The target is a MarR family DNA-binding transcriptional regulator from Alphaproteobacteria.

Target sequence: MQPDDTMDMTRAVPERRKIELGLLENFVGMLLRAAYNEAFEDFARLLGSDTLKPGFFTVLTLVALNPGITQVEIGREARRDKSSVTKALRQMEDEGLIRRVRLEDDRRSYASYLTHEGAKLHRRMEIKAREHIAHLDAVIGVERKRVLVETLNDLIADLPPSAEESAGGTRAS

Starting binder sequence: PPKTKRELLDELIRRLREALENGETAAAAYRLFVAFLDASEDDDDDDLDREAFELYIEAAIRARR

The predicted pose of the binder on its target:
Amino acid sequence: MQPDDTMDMTRAVPERRKIELGLLENFVGMLLRAAYNEAFEDFARLLGSDTLKPGFFTVLTLVALNPGITQVEIGREARRDKSSVTKALRQMEDEGLIRRVRLEDDRRSYASYLTHEGAKLHRRMEIKAREHIAHLDAVIGVERKRVLVETLNDLIADLPPSAEESAGGTRAS
Amino acid sequence: PPKTKRELLDELIRRLREALENGETAAAAYRLFVAFLDASEDDDDDDLDREAFELYIEAAIRARR
Repeated sequence: MQPDDTMDMTRAVPERRKIELGLLENFVGMLLRAAYNEAFEDFARLLGSDTLKPGFFTVLTLVALNPGITQVEIGREARRDKSSVTKALRQMEDEGLIRRVRLEDDRRSYASYLTHEGAKLHRRMEIKAREHIAHLDAVIGVERKRVLVETLNDLIADLPPSAEESAGGTRAS
Repeated sequence: PPKTKRELLDELIRRLREALENGETAAAAYRLFVAFLDASEDDDDDDLDREAFELYIEAAIRARR
């Protein structure tokens, strides 16, 4: 049996070029980004145009489970910068999905609460989120999901957050 | 026989009261509210949904105390 039983390179039939990946073949960072993109697109497709985008689901969920949560607390839990969270909260308030109340002892902070309309939208989104979870579970498998979740949590918790606070960098000014 | 939406709401009231007495979290109150919505999905009486929502919010605020 010959190792070169493949097609002769001089044949007229074109072959798809093989791209060498080297280190990238098992590069966890690239795989995480690719897997995130695929998961994000699946969830966005399930949510459709009559709900909010996937990124808003995390914020609405935190508000639903933690009435009175502040924008700082949301940013910490969701690992998002404060300005991004503040913009999302303002948009949801403008759409009547949350209500914000300024904190008396910190005038720059506000507590966020779901409105009734926000709760109804969140329930619709949560139904789609469960379908999305089922899609991922079908690919991953129940036993491998447990290991995957544990491994991802370890990665998130144990990488050094960088000595520079990493949260959007330093203030030169 | 299936419970009416009013009966489901009465059950929600009892379970929210129990959750507060047991020191459960605001997340537990939310899950009870969502369970009410799921169980009464085929009855879209918005007034009862609004009442359930207000009960959840009140319980959840007390739970954070």

All structures and binding outcomes here are predictions, with no experimental measurements behind them.

## Variant 1

The starting binder is the first baseline, and the edits are A to I at position 26 and F to H at position 53. A26 grazes the target's L65 and P67, while F53 rests against its L114, T115, H116 and A119. Predicted affinity is lower, and no reliable pose emerges. Polar histidine may fit that patch less well, but either edit could be responsible.

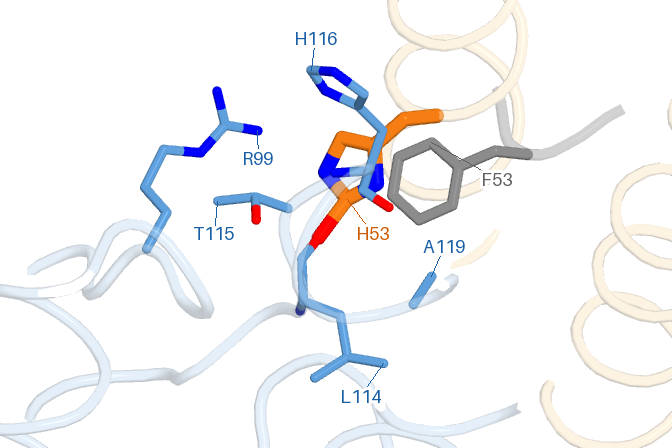
F to H at position 53 near target R99, L114, T115, H116 and A119, with the old side chain gray, the new one orange and target residues blue. Here and below, any dashes link polar atoms that lie close in one sampled model; a bond that most other predictions lack is treated as absent in the text.

## Variant 2

This variant changes A to I at position 27 and Y to V at position 56. A27 lies against target L65, sharing a backbone-to-backbone hydrogen bond, and Y56 hydrogen-bonds to the backbone of target A64. Computed binding goes down, leaving the pose uncertain. Isoleucine may crowd a close approach, and valine lacks tyrosine's hydroxyl.

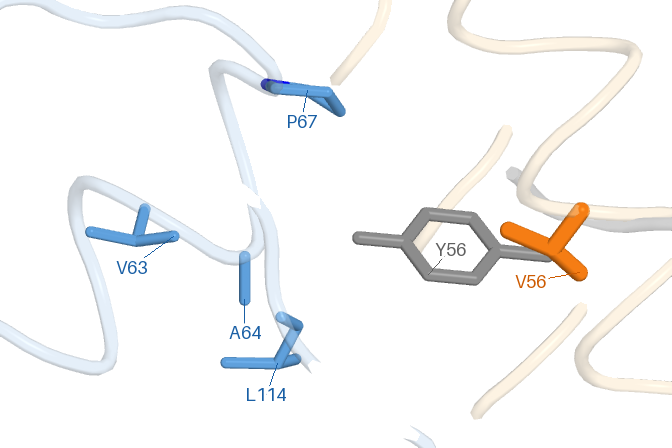
Y to V at position 56, overlaid on the baseline pose near target V63, A64, P67 and L114.

## Variant 3

Next come A to F at position 26, at the edge of target L65 and P67, and F to N at position 53, on the target's L114 to A119 patch. The pair is predicted to weaken binding. No dependable pose shows which matters more, the added bulk or the lost ring.

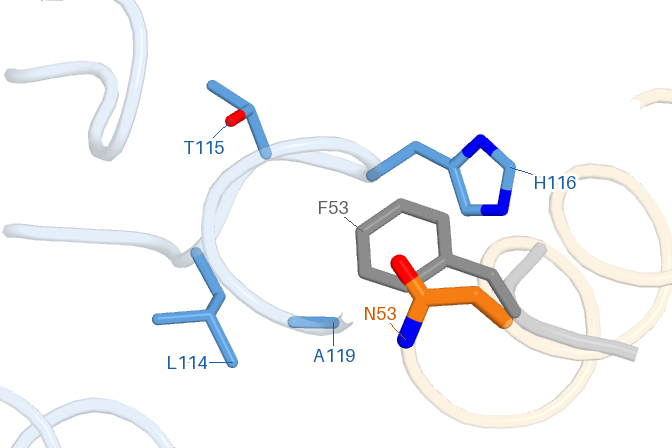
F to N at position 53, overlaid on the baseline pose near target L114, T115, H116 and A119.

## Variant 4

The edits are A to R at position 27 and Y to E at position 30. A27 touches target L65, while Y30 contacts target A64, L65 and H122 and hydrogen-bonds to the histidine. This is a poorer predicted binder, with no trustworthy placement. Both edits bring charge to a largely nonpolar spot, a plausible cost.

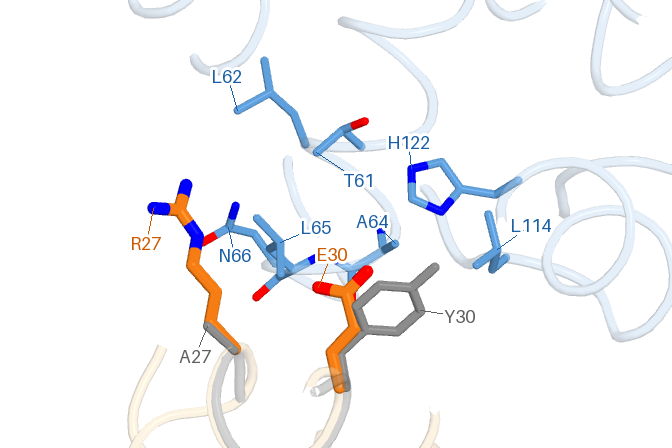
A to R at position 27 and Y to E at position 30, overlaid on the baseline pose near target A64, L65 and H122.

## Variant 5

A single edit, A to W at position 27, replaces the small residue against target L65. It is predicted to be damaging, and the pose is unresolved. Where two backbones come close enough to hydrogen-bond, there is probably little room for tryptophan.

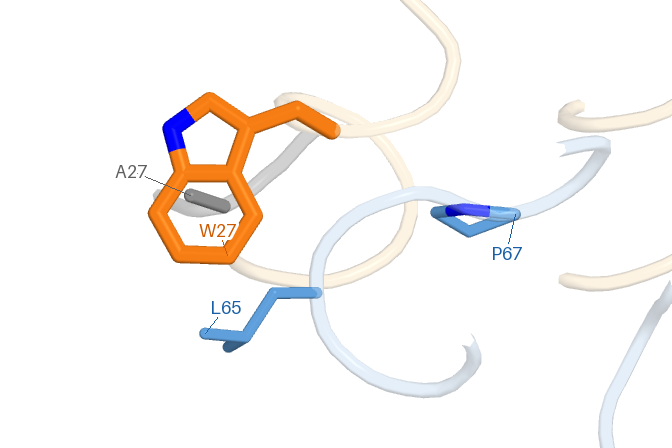
A to W at position 27 near target L65 and P67.

## Variant 6

Here A to G at position 26 joins A to I at position 27, altering both alanines beside target L65. Predicted affinity falls, without a convincing pose. Glycine may loosen the helix, or isoleucine may be too large. The baseline is still the starting binder.

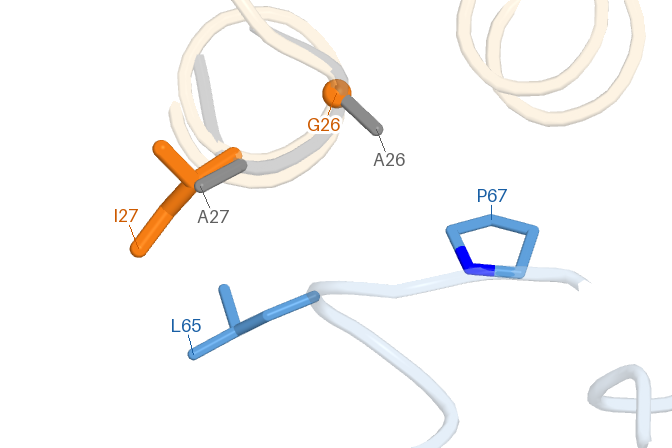
A to G at position 26 and A to I at position 27, overlaid on the baseline pose near target L65 and P67.

## Variant 7

The edit I to L at position 57 alters a residue that only brushes target L114. Computed binding goes up, and this variant becomes the baseline. L57 lightly touches both Y113 and L114 on the target. Leucine suits helices better than isoleucine and branches farther from the backbone, which may help it reach this strand.

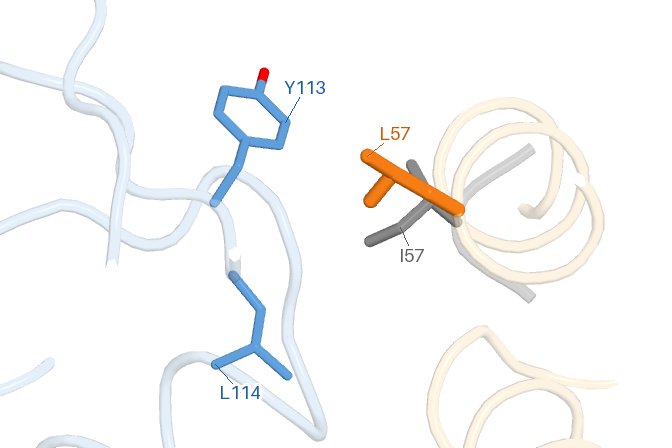
I to L at position 57 near target Y113 and L114.

## Variant 8

The change I to D at position 13 affects a first-helix residue with no lasting target contact. It is predicted to be tolerated, with no clear gain, and is not kept. D13 also stays off the target, which likely explains the indifference. Elsewhere, the binder's R31 now sits near the target's similarly charged R130.

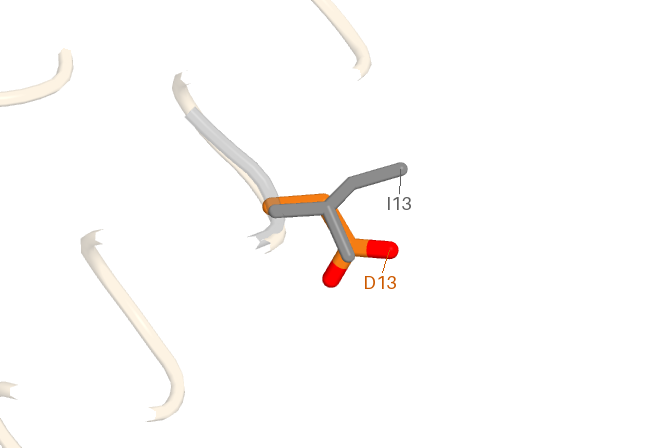
I to D at position 13, with no target residue close enough to draw.

## Variant 9

This variant combines R to H at position 50 with Y to I at position 56. R50 leans on target H116, and Y56 hydrogen-bonds to the target's A64 backbone. Predicted affinity is far lower, and the pose is unreliable. Histidine has less reach than arginine and isoleucine cannot make that bond, but their effects are inseparable here.

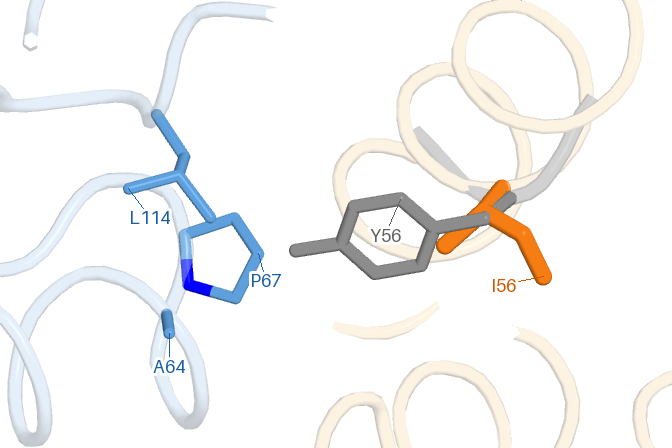
Y to I at position 56, overlaid on the baseline pose near target A64, P67 and L114.

## Variant 10

With F to Y at position 53, a hydroxyl is added to the ring lying on target L114, T115, H116 and A119. This is predicted to weaken binding greatly, and no credible pose results. The site may lack space or a hydrogen-bond partner for the hydroxyl.

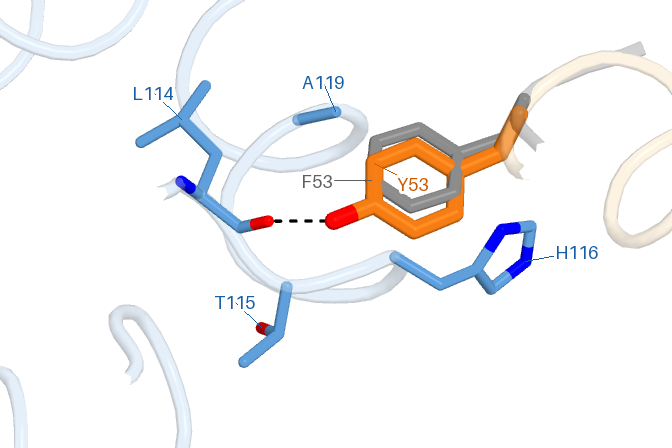
F to Y at position 53 near target L114, T115, H116 and A119.

## Variant 11

The same ring on the target's L114 to A119 patch is replaced through F to I at position 53. Computed binding drops steeply, again with an uncertain pose. Hydrophobicity alone seems insufficient: taken with the tyrosine result, this suggests the site needs phenylalanine's size and flat shape.

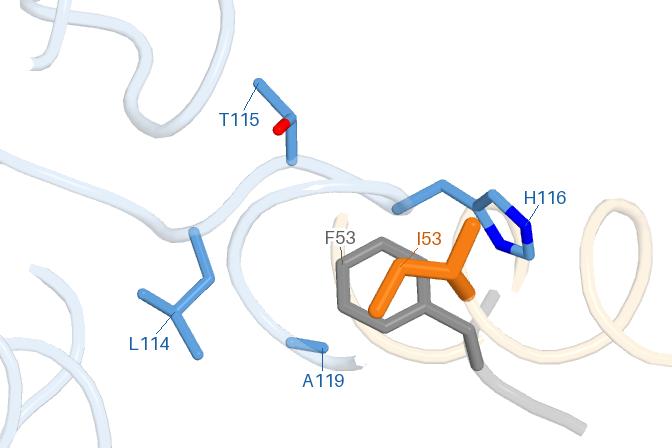
F to I at position 53 near target L114, T115, H116 and A119.

## Variant 12

The edit is D to L at position 49, where the aspartate skims target H116. The result is a much poorer predicted binder. L49 does settle against H116, but binder A27 loses its packing on target L65, and binder D46 its salt bridge to target K120. The new contact may shift the binder at the expense of existing ones.

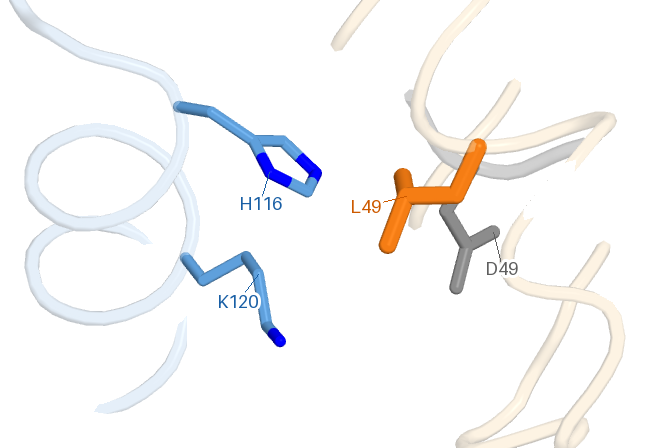
D to L at position 49 near target H116 and K120.

## Variant 13

In this baseline, binder A26 rests on target P67, and the edit is A to T at position 26. Predicted affinity is lower. T26 hydrogen-bonds to the target's L65 backbone but no longer packs on the proline. A polar group may be a poor substitute for alanine's compact nonpolar fit.

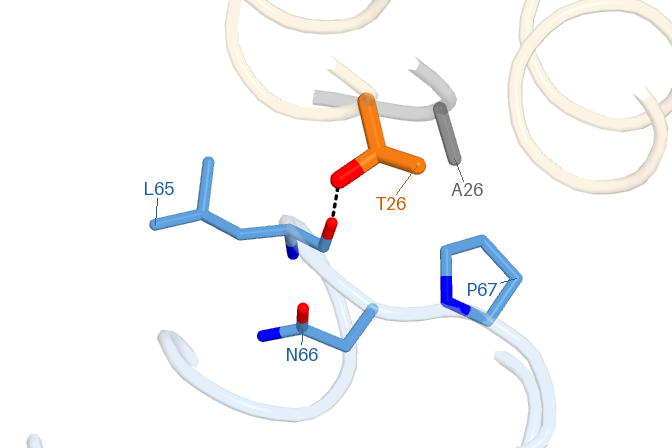
A to T at position 26 near target L65, N66 and P67.

## Variant 14

The edits are N to R at position 22 and R to S at position 64. Neither old residue holds a steady target contact in this baseline, although R64 hydrogen-bonded to the target's P67 backbone at the start. The pair is predicted to be advantageous and enters the baseline. R22 stays clear of the target, and S64 just reaches P67. These contacts do not explain the gain, and neither edit can be credited alone.

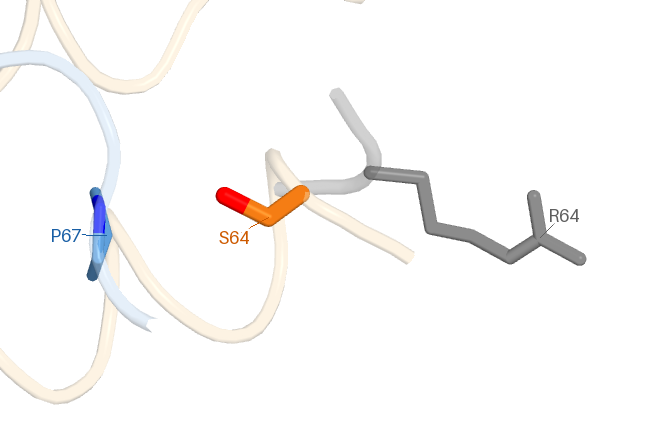
R to S at position 64 near target P67.

## Variant 15

The alanine on target P67 changes again, with A to Q at position 26. Computed binding goes down sharply. Q26 keeps that contact and hydrogen-bonds to target N66, while binder L57 also meets P67. The added contacts do not account for the loss, though this spot may simply prefer a small nonpolar residue.

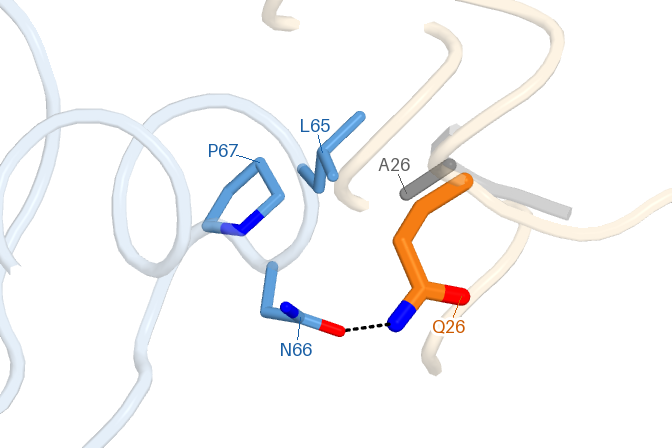
A to Q at position 26 near target L65, N66 and P67.

## Variant 16

Another methyl group against target P67 is removed by A to G at position 60. This is predicted to strengthen binding, and the edit is carried forward. G60 barely meets the proline, but binder L57 now packs on target Y113. Losing the methyl may let the third helix settle closer.

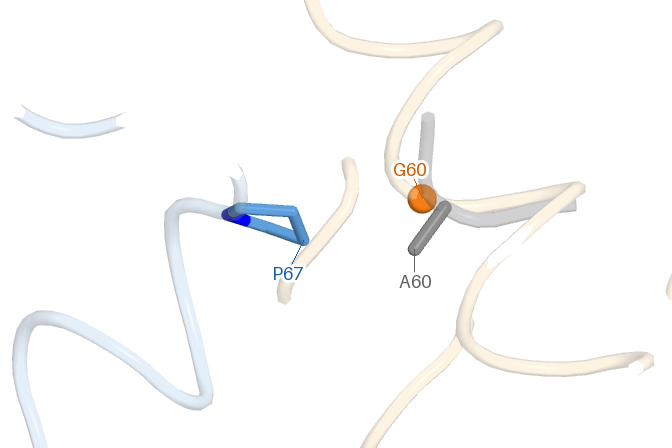
A to G at position 60 near target P67.

## Variant 17

The edit D to E at position 10 lengthens a side chain with no steady target contact. It is predicted to be severely damaging. E10 also stays off the target, yet binder A27 loses its packing on target L65, and salt bridges vanish from binder R31 and E41 to target E126 and R123, respectively. Binder D49 gains a hydrogen bond to target H116. How this distant edit causes the rearrangement is unclear.

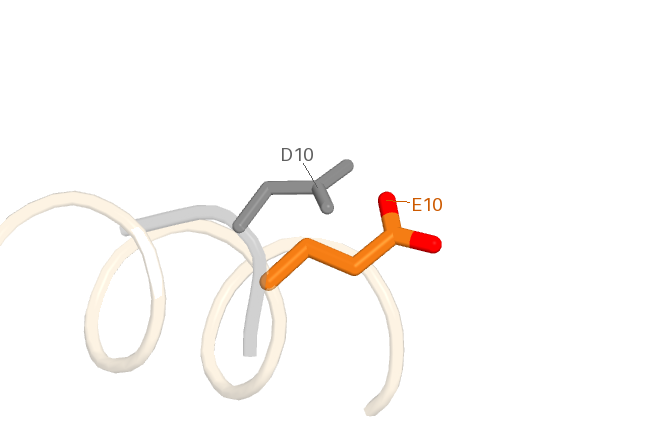
D to E at position 10, with the old binder overlaid on the new pose and no target residue close enough to draw.

## Variant 18

With R to E at position 31, the charge reverses on a residue that forms a salt bridge with target E126 but lies near target R130. Predicted affinity is essentially unchanged, so the baseline stands. E31 makes no steady target contact, and the lost attraction and relieved repulsion may roughly cancel.

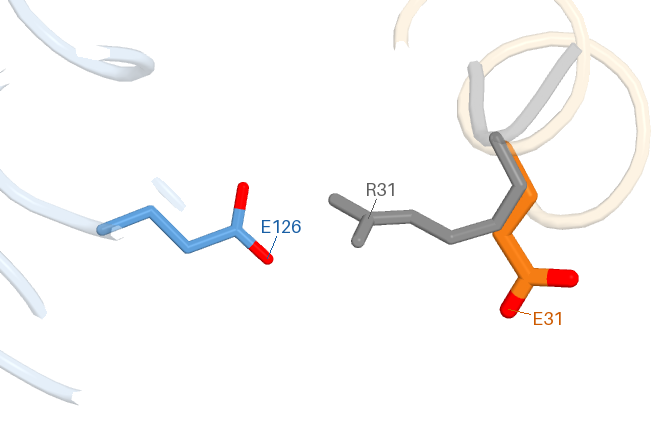
R to E at position 31 near target E126.

## Variant 19

The edit F to Y at position 36 concerns a second-helix residue with no persistent target contact. Computed binding holds about level, and the edit is not adopted. Y36 likewise stays off the target, probably leaving the interface undisturbed.

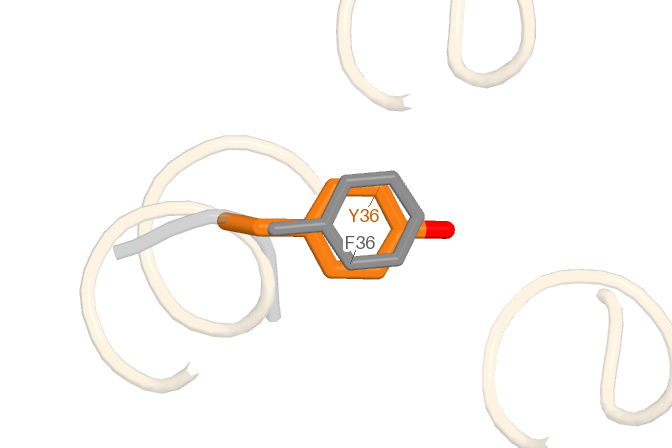
F to Y at position 36, with no target residue close enough to draw.

## What the predictions favor

The best design is variant 16, carrying N to R at position 22, I to L at position 57, R to S at position 64 and A to G at position 60. Its predicted binding is far better than the starting binder's, and its interface is modelled with confidence.

Final binder sequence: PPKTKRELLDELIRRLREALERGETAAAAYRLFVAFLDASEDDDDDDLDREAFELYLEAGIRASR

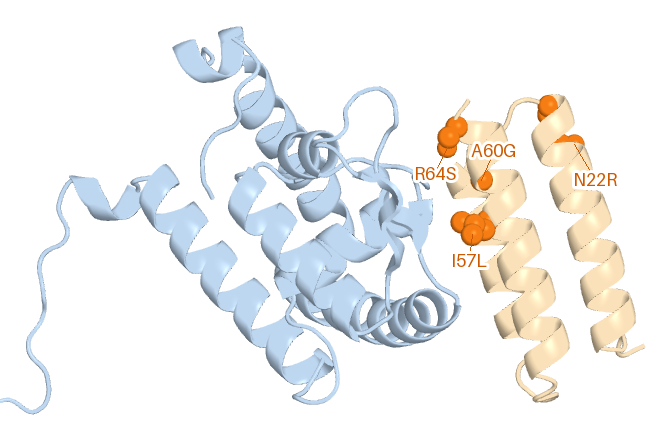
The final complex, with the target pale blue, the binder pale orange and side chains that differ from the start as orange spheres.

The binder's second and third helices carry most of the interface. The predictions favor small residues against the target's L65 and P67: alanine at binder positions 26 and 27, and glycine at 60. They favor phenylalanine at 53 on the target's L114 to A119 patch, and leucine at 57, which joins I61 on target Y113.

Binder Y30 and Y56 combine ring packing with hydrogen bonds to target H122 and the A64 backbone, respectively. Both look worth keeping, as does R50 on target H116, though each was changed only alongside another edit. Untested contacts include binder F33 on target A119, L37 on target R123, and salt bridges from binder D38 and E41 to R123 and from D46 to target K120. Arginine and glutamate fare about equally at binder position 31.

The predictions argue against polar side chains at 26, bulk at 27, leucine at 49 and even close substitutes at 53. An added hydrogen bond or packing contact need not raise predicted affinity, and an edit away from the interface, as at position 10, can still lower it.